Engineer: The binder covers a largely helical patch of a cyanobacterial RNase H type-1 domain-containing protein, where tyrosines and aliphatic side chains lie among polar groups.

The target sequence, possibly one domain of the protein, is: MIFNDLPGAEVVLPGLSDLQSGESNTIGALLIAIAATRLTEAGLDIQKYHLVSEPELTLYARLQDERQDAYPHYNALLNRLNSFCNALELNYKYKPSNNALEPGDTYYGKKYNA

The starting design, a 75-residue minibinder, is: LPRKLRRAKRRAKRLAEEAPEIPDVNEGIRRVERILREVLEYYEDYKGNEEYKFLKAQAKINLAYLLARKRRLEN

Folding the sequences together gives this model.
């Protein structure tokens, strides 16, 4: 799969590189931590033992220290992350078709919504 | 998440989009305070749930922003 062409790749993929280098507090790494469950279920190999425990608040606090426009920037980053996750999930949907489960009871949005 | 929290999640997302431009900052603050009240009703049951943590964090960030915006308007 070619991740570089997905919407939001420009903010998400640096986070994978950062985590592989052991850096968990970069903006990208924090975005990975926010969406770790979605990204893992979509097929990405996320090194979970490095993830920050409260990545949303940590990211916002970091942006506040670095910028005057922290709030709109934070929300824009989350929109880009969501776009990336949406696109990745669409490209990785073959996994449900390989499961023993009935197609009518698939995992469409079924992480922890029950 | 229960239906009430899923609705609160949608309201928090809408407010995040509107908050920089909402003409009545105090109305924005009242909206997020209602969301937080609903979120906190479920704290004991959902405090370890990842979607819940995200919703609570978003609501807290929305409130912090609107309070800061209100302070700037009073200057």
């Amino acid at each position: 799969m070619i991740f570089n062409d997905l919407p939001g790749a420009e903010v998400v993929l640096p986070g994978l590189s950062d985590l592989q280098s052991g850096e968990s507090n970069t903006i990208g790494a924090l975005l990975i931590a926010i969406a770790a469950t979605r990204l893992t279920e979509a097929g990405l190999d996320i090194q979970k033992y490095h993830l920050v425990s409260e990545p949303e608040l940590t990211l916002y606090a970091r942006l506040q220290d670095e910028r005057q426009d922290a709030y709109p920037h934070y929300n824009a980053l989350l929109n880009r992350l969501n776009s990336f996750c949406n696109a990745l999930e669409l490209n990785y949907k073959y996994k449900p078709s390989n499961n023993a489960l009935e197609p009518g009871d698939t995992y469409y949005g079924k992480k922890y919504n029950a | 998440l229960p239906r009430k929290l899923r609705r609160a999640k949608r309201r928090a997302k809408r407010l995040a989009e509107e908050a920089p431009e909402i003409p009545d900052v105090n109305e924005g603050i009242r909206r997020v305070e209602r969301i937080l009240r609903e979120v906190l009703e479920y704290y004991e049951d959902y405090k370890g749930n990842e979607e819940y943590k995200f919703l609570k964090a978003q609501a807290k960030i929305n409130l912090a922003y609107l309070l800061a915006r209100k302070r700037r308007l009073e200057n």

How do they meet?

Analyst: Mostly through the binder's third helix, while its A19 in the first helix and P20 in the following loop rest against target Y71. These structures, and every gain, loss or neutral effect we discuss, are computed estimates rather than measurements.

Engineer: With the start as our working design, what do the binder swaps L1T and I61L do together?

Analyst: L1, at the tip of the chain, has no regular partner, while I61 in the third helix sits among target L57, Y60, Y71 and Y74. The design ranks far worse and has no reliable placement on the target. Leucine's different branching may fit that cluster poorly, though the two swaps aren't separated.

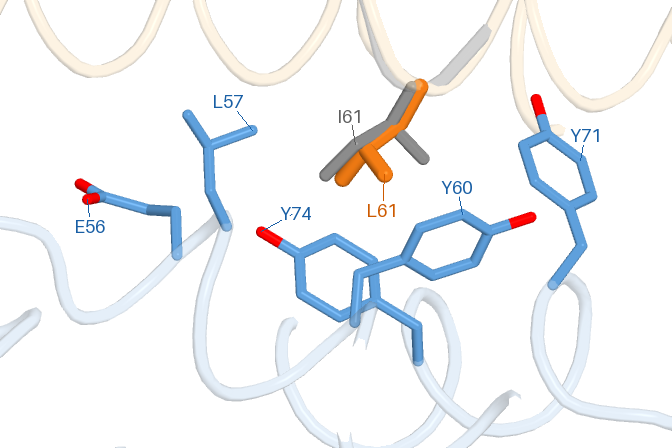
I61L is overlaid on the earlier pose, with the old side chain gray, the new one orange, and target residues including L57, Y60, Y71 and Y74 blue. These views use one predicted model apiece and draw its polar contacts as dashes; only those that persist from model to model count as bonds in the text.

Engineer: What about I61F alone?

Analyst: Replacing the isoleucine in that same cluster is predicted to weaken binding greatly. No convincing complex emerges, perhaps because the ring needs more room than the target's tyrosines leave.

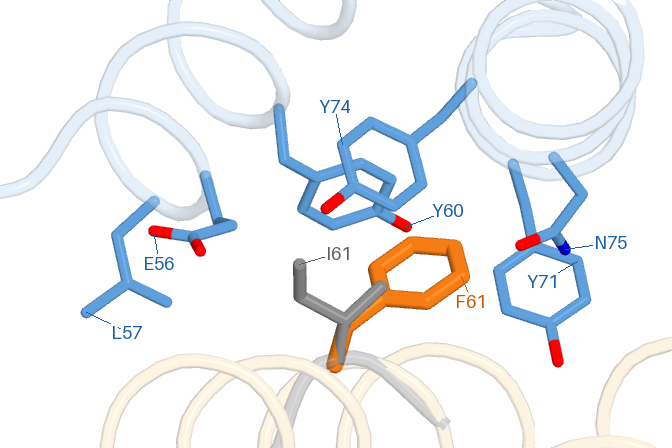
I61F is overlaid on the earlier pose beside target L57, Y60, Y71 and Y74.

Engineer: And E51M together with I61F?

Analyst: E51 shares the third helix with I61 but makes no consistent target contact. The pair ranks far worse, with the binder's position uncertain. I61F alone does that too, so we learn only that methionine doesn't rescue it.

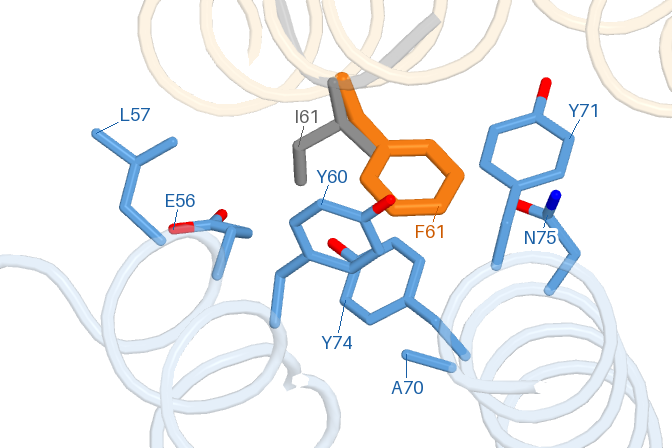
I61F from the paired swap is superimposed on the earlier pose near target Y60, Y71 and Y74.

Engineer: How does N62F fare?

Analyst: N62, on the third helix, hydrogen-bonds to target Y71. The swap is predicted to be very harmful, and the docking becomes unreliable. Phenylalanine's side chain can't supply that hydrogen bond, which is a likely cause.

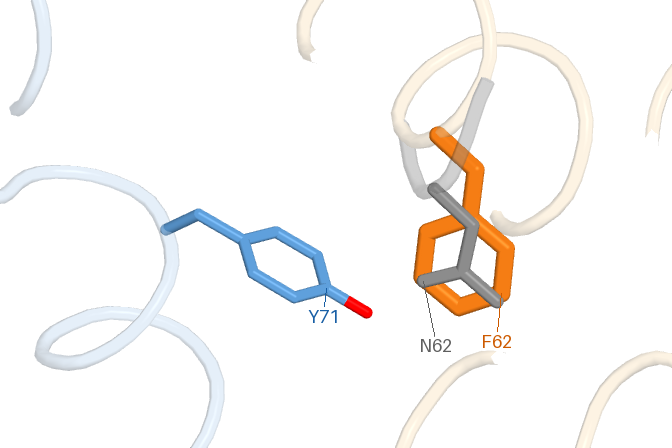
N62F is shown with target Y71.

Engineer: Suppose N62W comes with Y65V?

Analyst: Both original residues meet target Y71, N62 by its hydrogen bond and Y65 by packing from one helical turn along. This design ranks far worse. It has no dependable bound arrangement, possibly because both contacts are disturbed, but neither swap can be singled out.

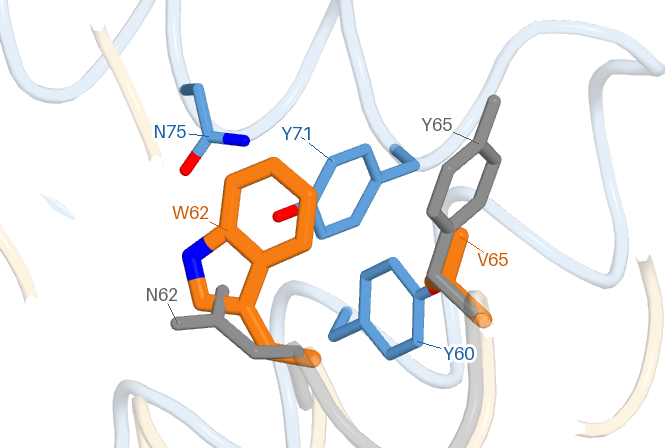
N62W and Y65V are laid onto the earlier pose by target Y60, Y71 and N75.

Engineer: What happens with A57L?

Analyst: The binder's A57, in the third helix, lies against target E56 and L57. Leucine is predicted to weaken binding sharply, leaving the complex unresolved. Alanine lets helices approach closely, and a larger side chain may hold them apart.

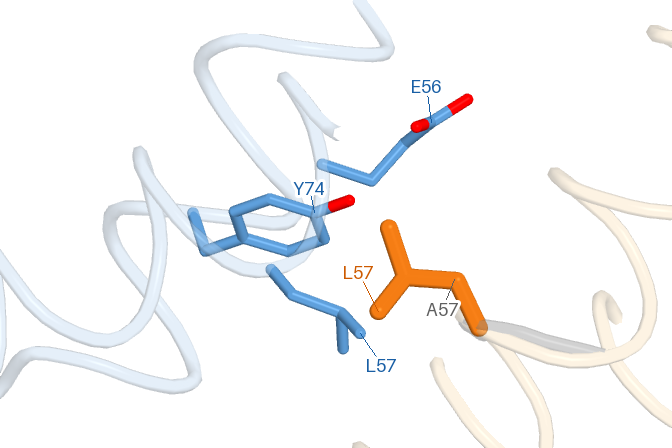
A57L is overlaid on the earlier pose with target E56, L57 and Y74.

Engineer: And Y65L by itself?

Analyst: Y65 leans on target Y71. With leucine the design ranks far worse and can't be placed with confidence. A branched aliphatic group may be a poor substitute for a flat ring against that tyrosine.

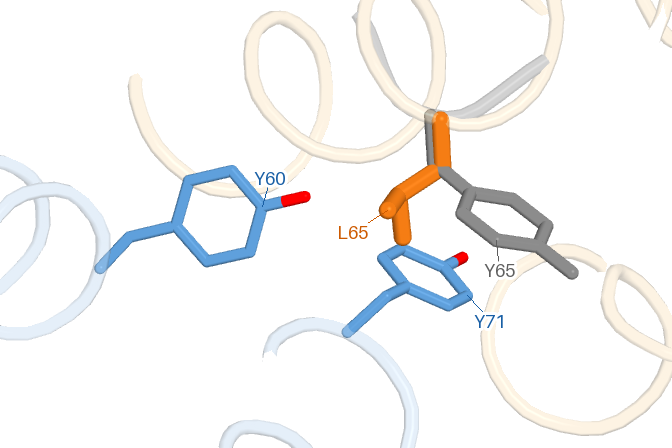
Y65L is superimposed on the earlier pose near target Y60 and Y71.

Engineer: What does I61K do?

Analyst: It replaces the isoleucine nestled among target L57 and the tyrosines, and is predicted to be very harmful. No trustworthy pose results. Burying a charge among those side chains would probably be costly.

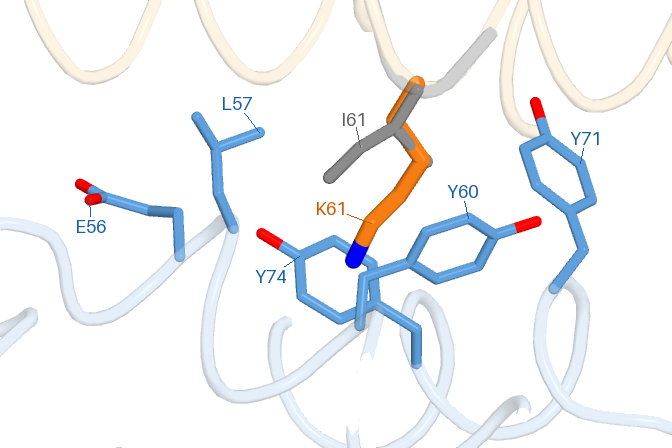
I61K is laid onto the earlier pose among target E56, L57, Y60, Y71 and Y74.

Engineer: How about Y65F?

Analyst: This removes the hydroxyl from the ring touching target Y71. It ranks better and becomes the working design. F65 keeps that contact, and the binder's Q58 gains a hydrogen bond to target N75. The ring seems to matter more than the hydroxyl, and a small shift of the helix might account for the new bond.

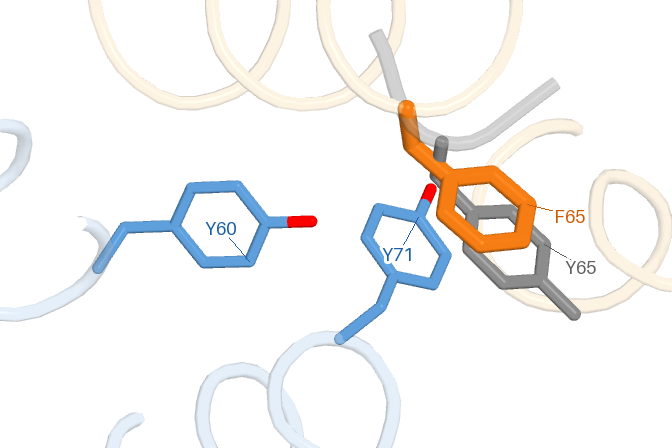
Y65F appears beside target Y60 and Y71.

Engineer: On that background, what does A16L do?

Analyst: A16, in the first helix, only grazes target Y71 and N75. The swap is predicted to weaken binding greatly, and no clear docking remains. Even a light contact may leave too little space for leucine.

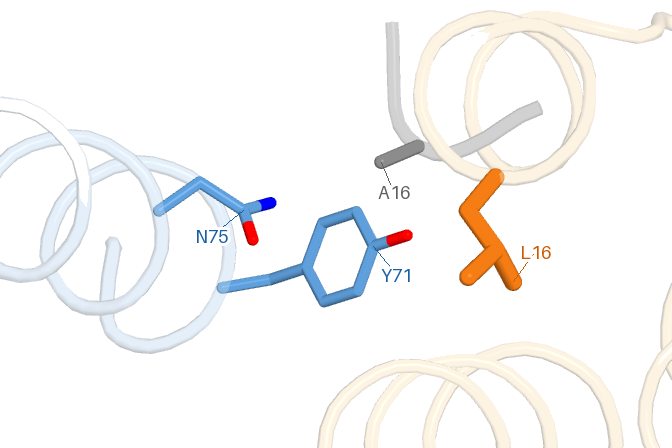
A16L is overlaid on the earlier pose near target Y71 and N75.

Engineer: And K60Y?

Analyst: The binder's K60 rests on target L57 from the third helix. The swap is predicted to be harmless, ranking about the same, and isn't carried forward. The tyrosine finds no lasting target contact, which suggests the lysine's packing contributes little.

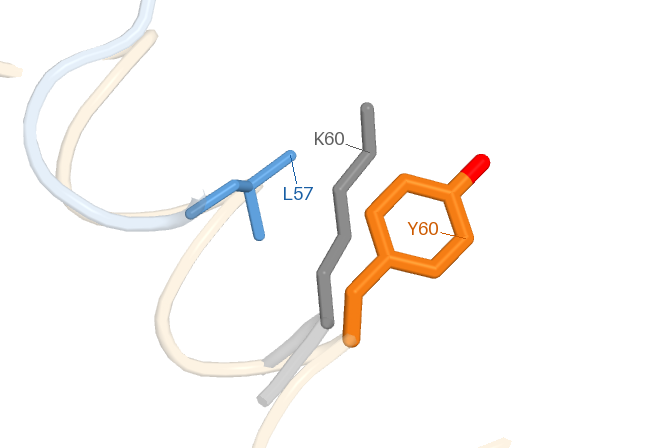
K60Y is shown with target L57.

Engineer: What about E50I?

Analyst: E50, early in the third helix, lies against target A35 and T37 and hydrogen-bonds to the backbone of target A36 and T37. The design ranks far worse, with no credible placement. The carboxylate probably acts as an anchor by accepting bonds from backbone NH groups, which isoleucine's side chain cannot do.

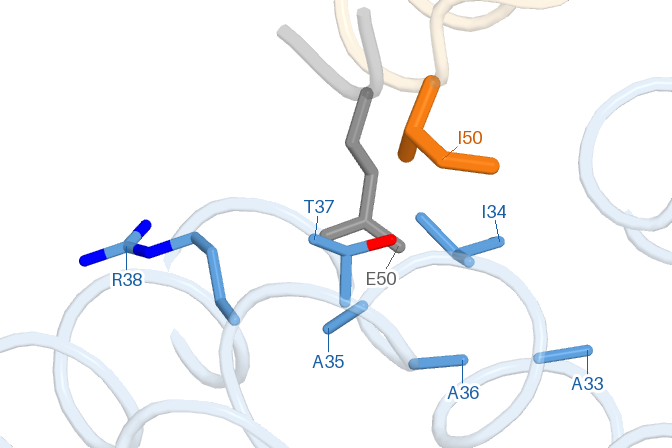
E50I is shown beside the target stretch from A33 to R38.

Engineer: What if F54Q is combined with F65Y?

Analyst: In the working design's third helix, F54 touches target L78 and F65 touches target Y71. The pair is predicted to strengthen binding, and both swaps are kept. Q54 sits against target I34 and hydrogen-bonds to its backbone, while the restored Y65 still meets target Y71. Since phenylalanine outranks tyrosine at binder position 65 in the earlier comparison, the new bond is a plausible explanation, but F54Q is never assessed alone.

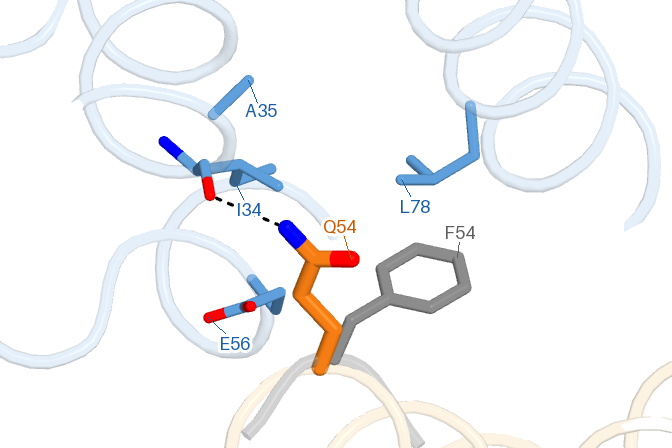
F54Q is shown with target I34, A35, E56 and L78.

Engineer: How does E50I fare with the binder's Q54 in place?

Analyst: Here E50 still lies against target A35 and T37, and its hydrogen bonds reach the backbone of target A36, T37 and R38. The swap is again predicted to be very harmful. Isoleucine retains only packing against target T37, supporting the idea that the backbone bonds are what count.

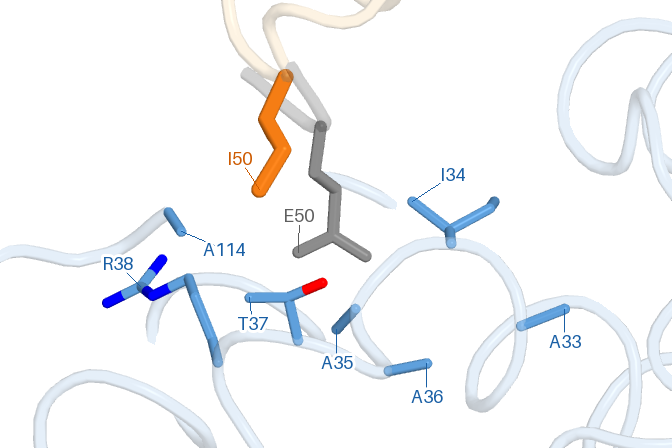
E50I appears with target residues including A35, A36, T37 and R38.

Engineer: And I61R?

Analyst: I61 now contacts target E56 as well as L57, Y60, Y71 and Y74. Arginine ranks far worse and leaves the binding mode undefined. Despite the nearby glutamate, this mostly hydrophobic site appears unsuited to a long, charged side chain.

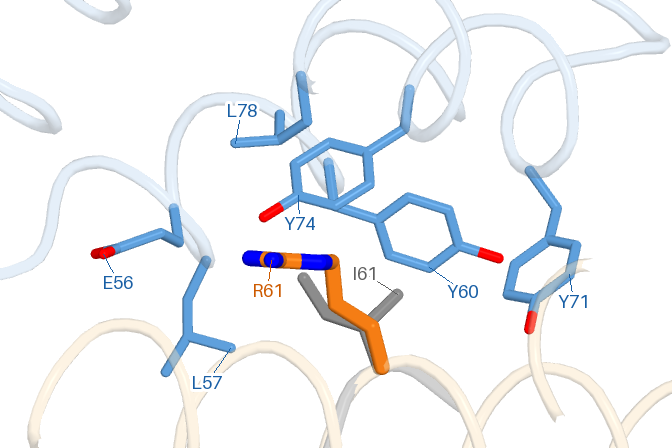
I61R is superimposed on the earlier pose among target E56, L57, Y60, Y71 and Y74.

Engineer: What does V32A do?

Analyst: V32 is in the second helix, with no sustained target contact. The design ranks far better and becomes the working design. A32 has no such contact either, so the interface doesn't explain the gain. A smaller side chain might let the binder's helices settle differently, but that is conjecture.

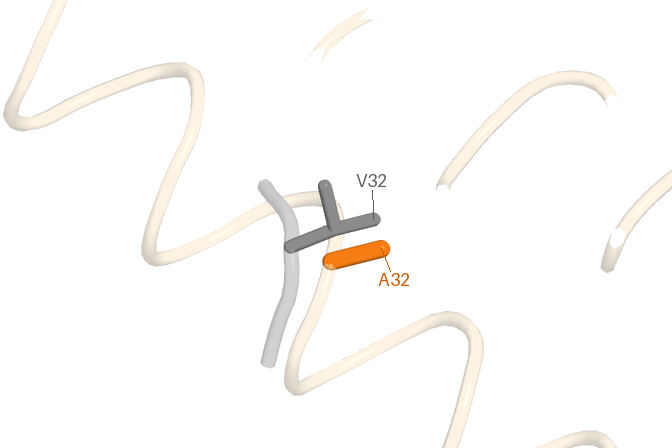
V32A is shown with no target residue near enough to draw.

Engineer: How about K53Y with Q58Y?

Analyst: Both sit on the third helix, where K53 just brushes target E56 and Q58 hydrogen-bonds to target N75. Together the swaps are predicted to weaken binding severely, and the model settles on no reliable complex. Losing the glutamine's bond or crowding in two rings could be responsible, and the effects can't be separated.

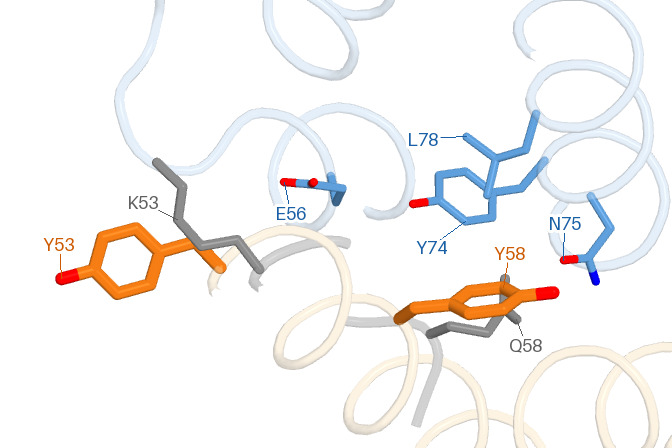
K53Y and Q58Y are shown with target E56, Y74, N75 and L78.

Engineer: And Y65M?

Analyst: Y65 is still packed against target Y71. Methionine ranks far worse. It reaches that tyrosine too, but the binder's A19 loses its own contact there. A flexible chain may not support the surrounding packing as a rigid ring does.

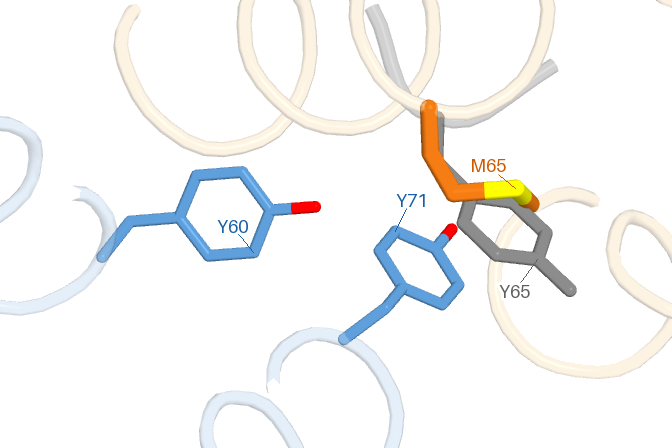
Y65M appears beside target Y60 and Y71.

Engineer: Which design comes out on top?

Analyst: The one carrying V32A and F54Q, with tyrosine back at binder position 65. It ranks far better than the start, and its interface is predicted with confidence.

Its sequence is: LPRKLRRAKRRAKRLAEEAPEIPDVNEGIRRAERILREVLEYYEDYKGNEEYKQLKAQAKINLAYLLARKRRLEN

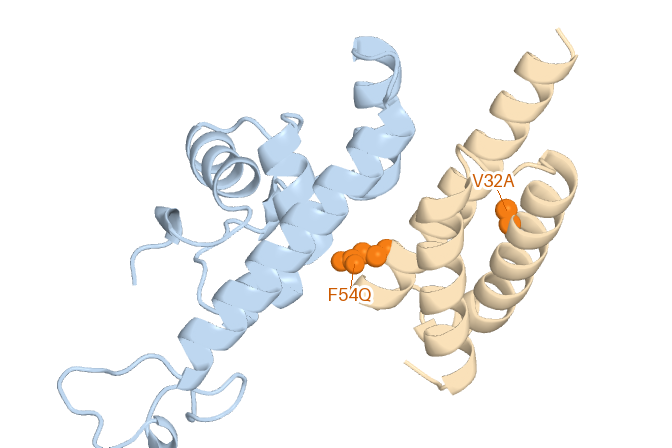
The final complex has the target in pale blue and the binder in pale orange, with the V32A and F54Q side chains as orange spheres.

Engineer: So what does this target want from a binder?

Analyst: The predictions favor close packing around target Y71. That means isoleucine at binder position 61, fitted among target L57, Y60, Y71 and Y74, asparagine at binder position 62 for its hydrogen bond, and phenylalanine or tyrosine at 65, with the binder's A19 and P20 alongside.

They also favor polar anchors along the same helix: binder E50 for the backbone of target A36 to R38, binder Q54 for the backbone of target I34, and binder Q58 for target N75, though the evidence for both glutamines is indirect. Away from the contacts, alanine is preferred to valine at binder position 32.

On the binder, the predictions argue against leucine in place of the small A16 or A57, a ring or positive charge at 61, an aliphatic side chain at 65, and trading the hydrogen bonds of E50 or N62 for hydrophobic bulk.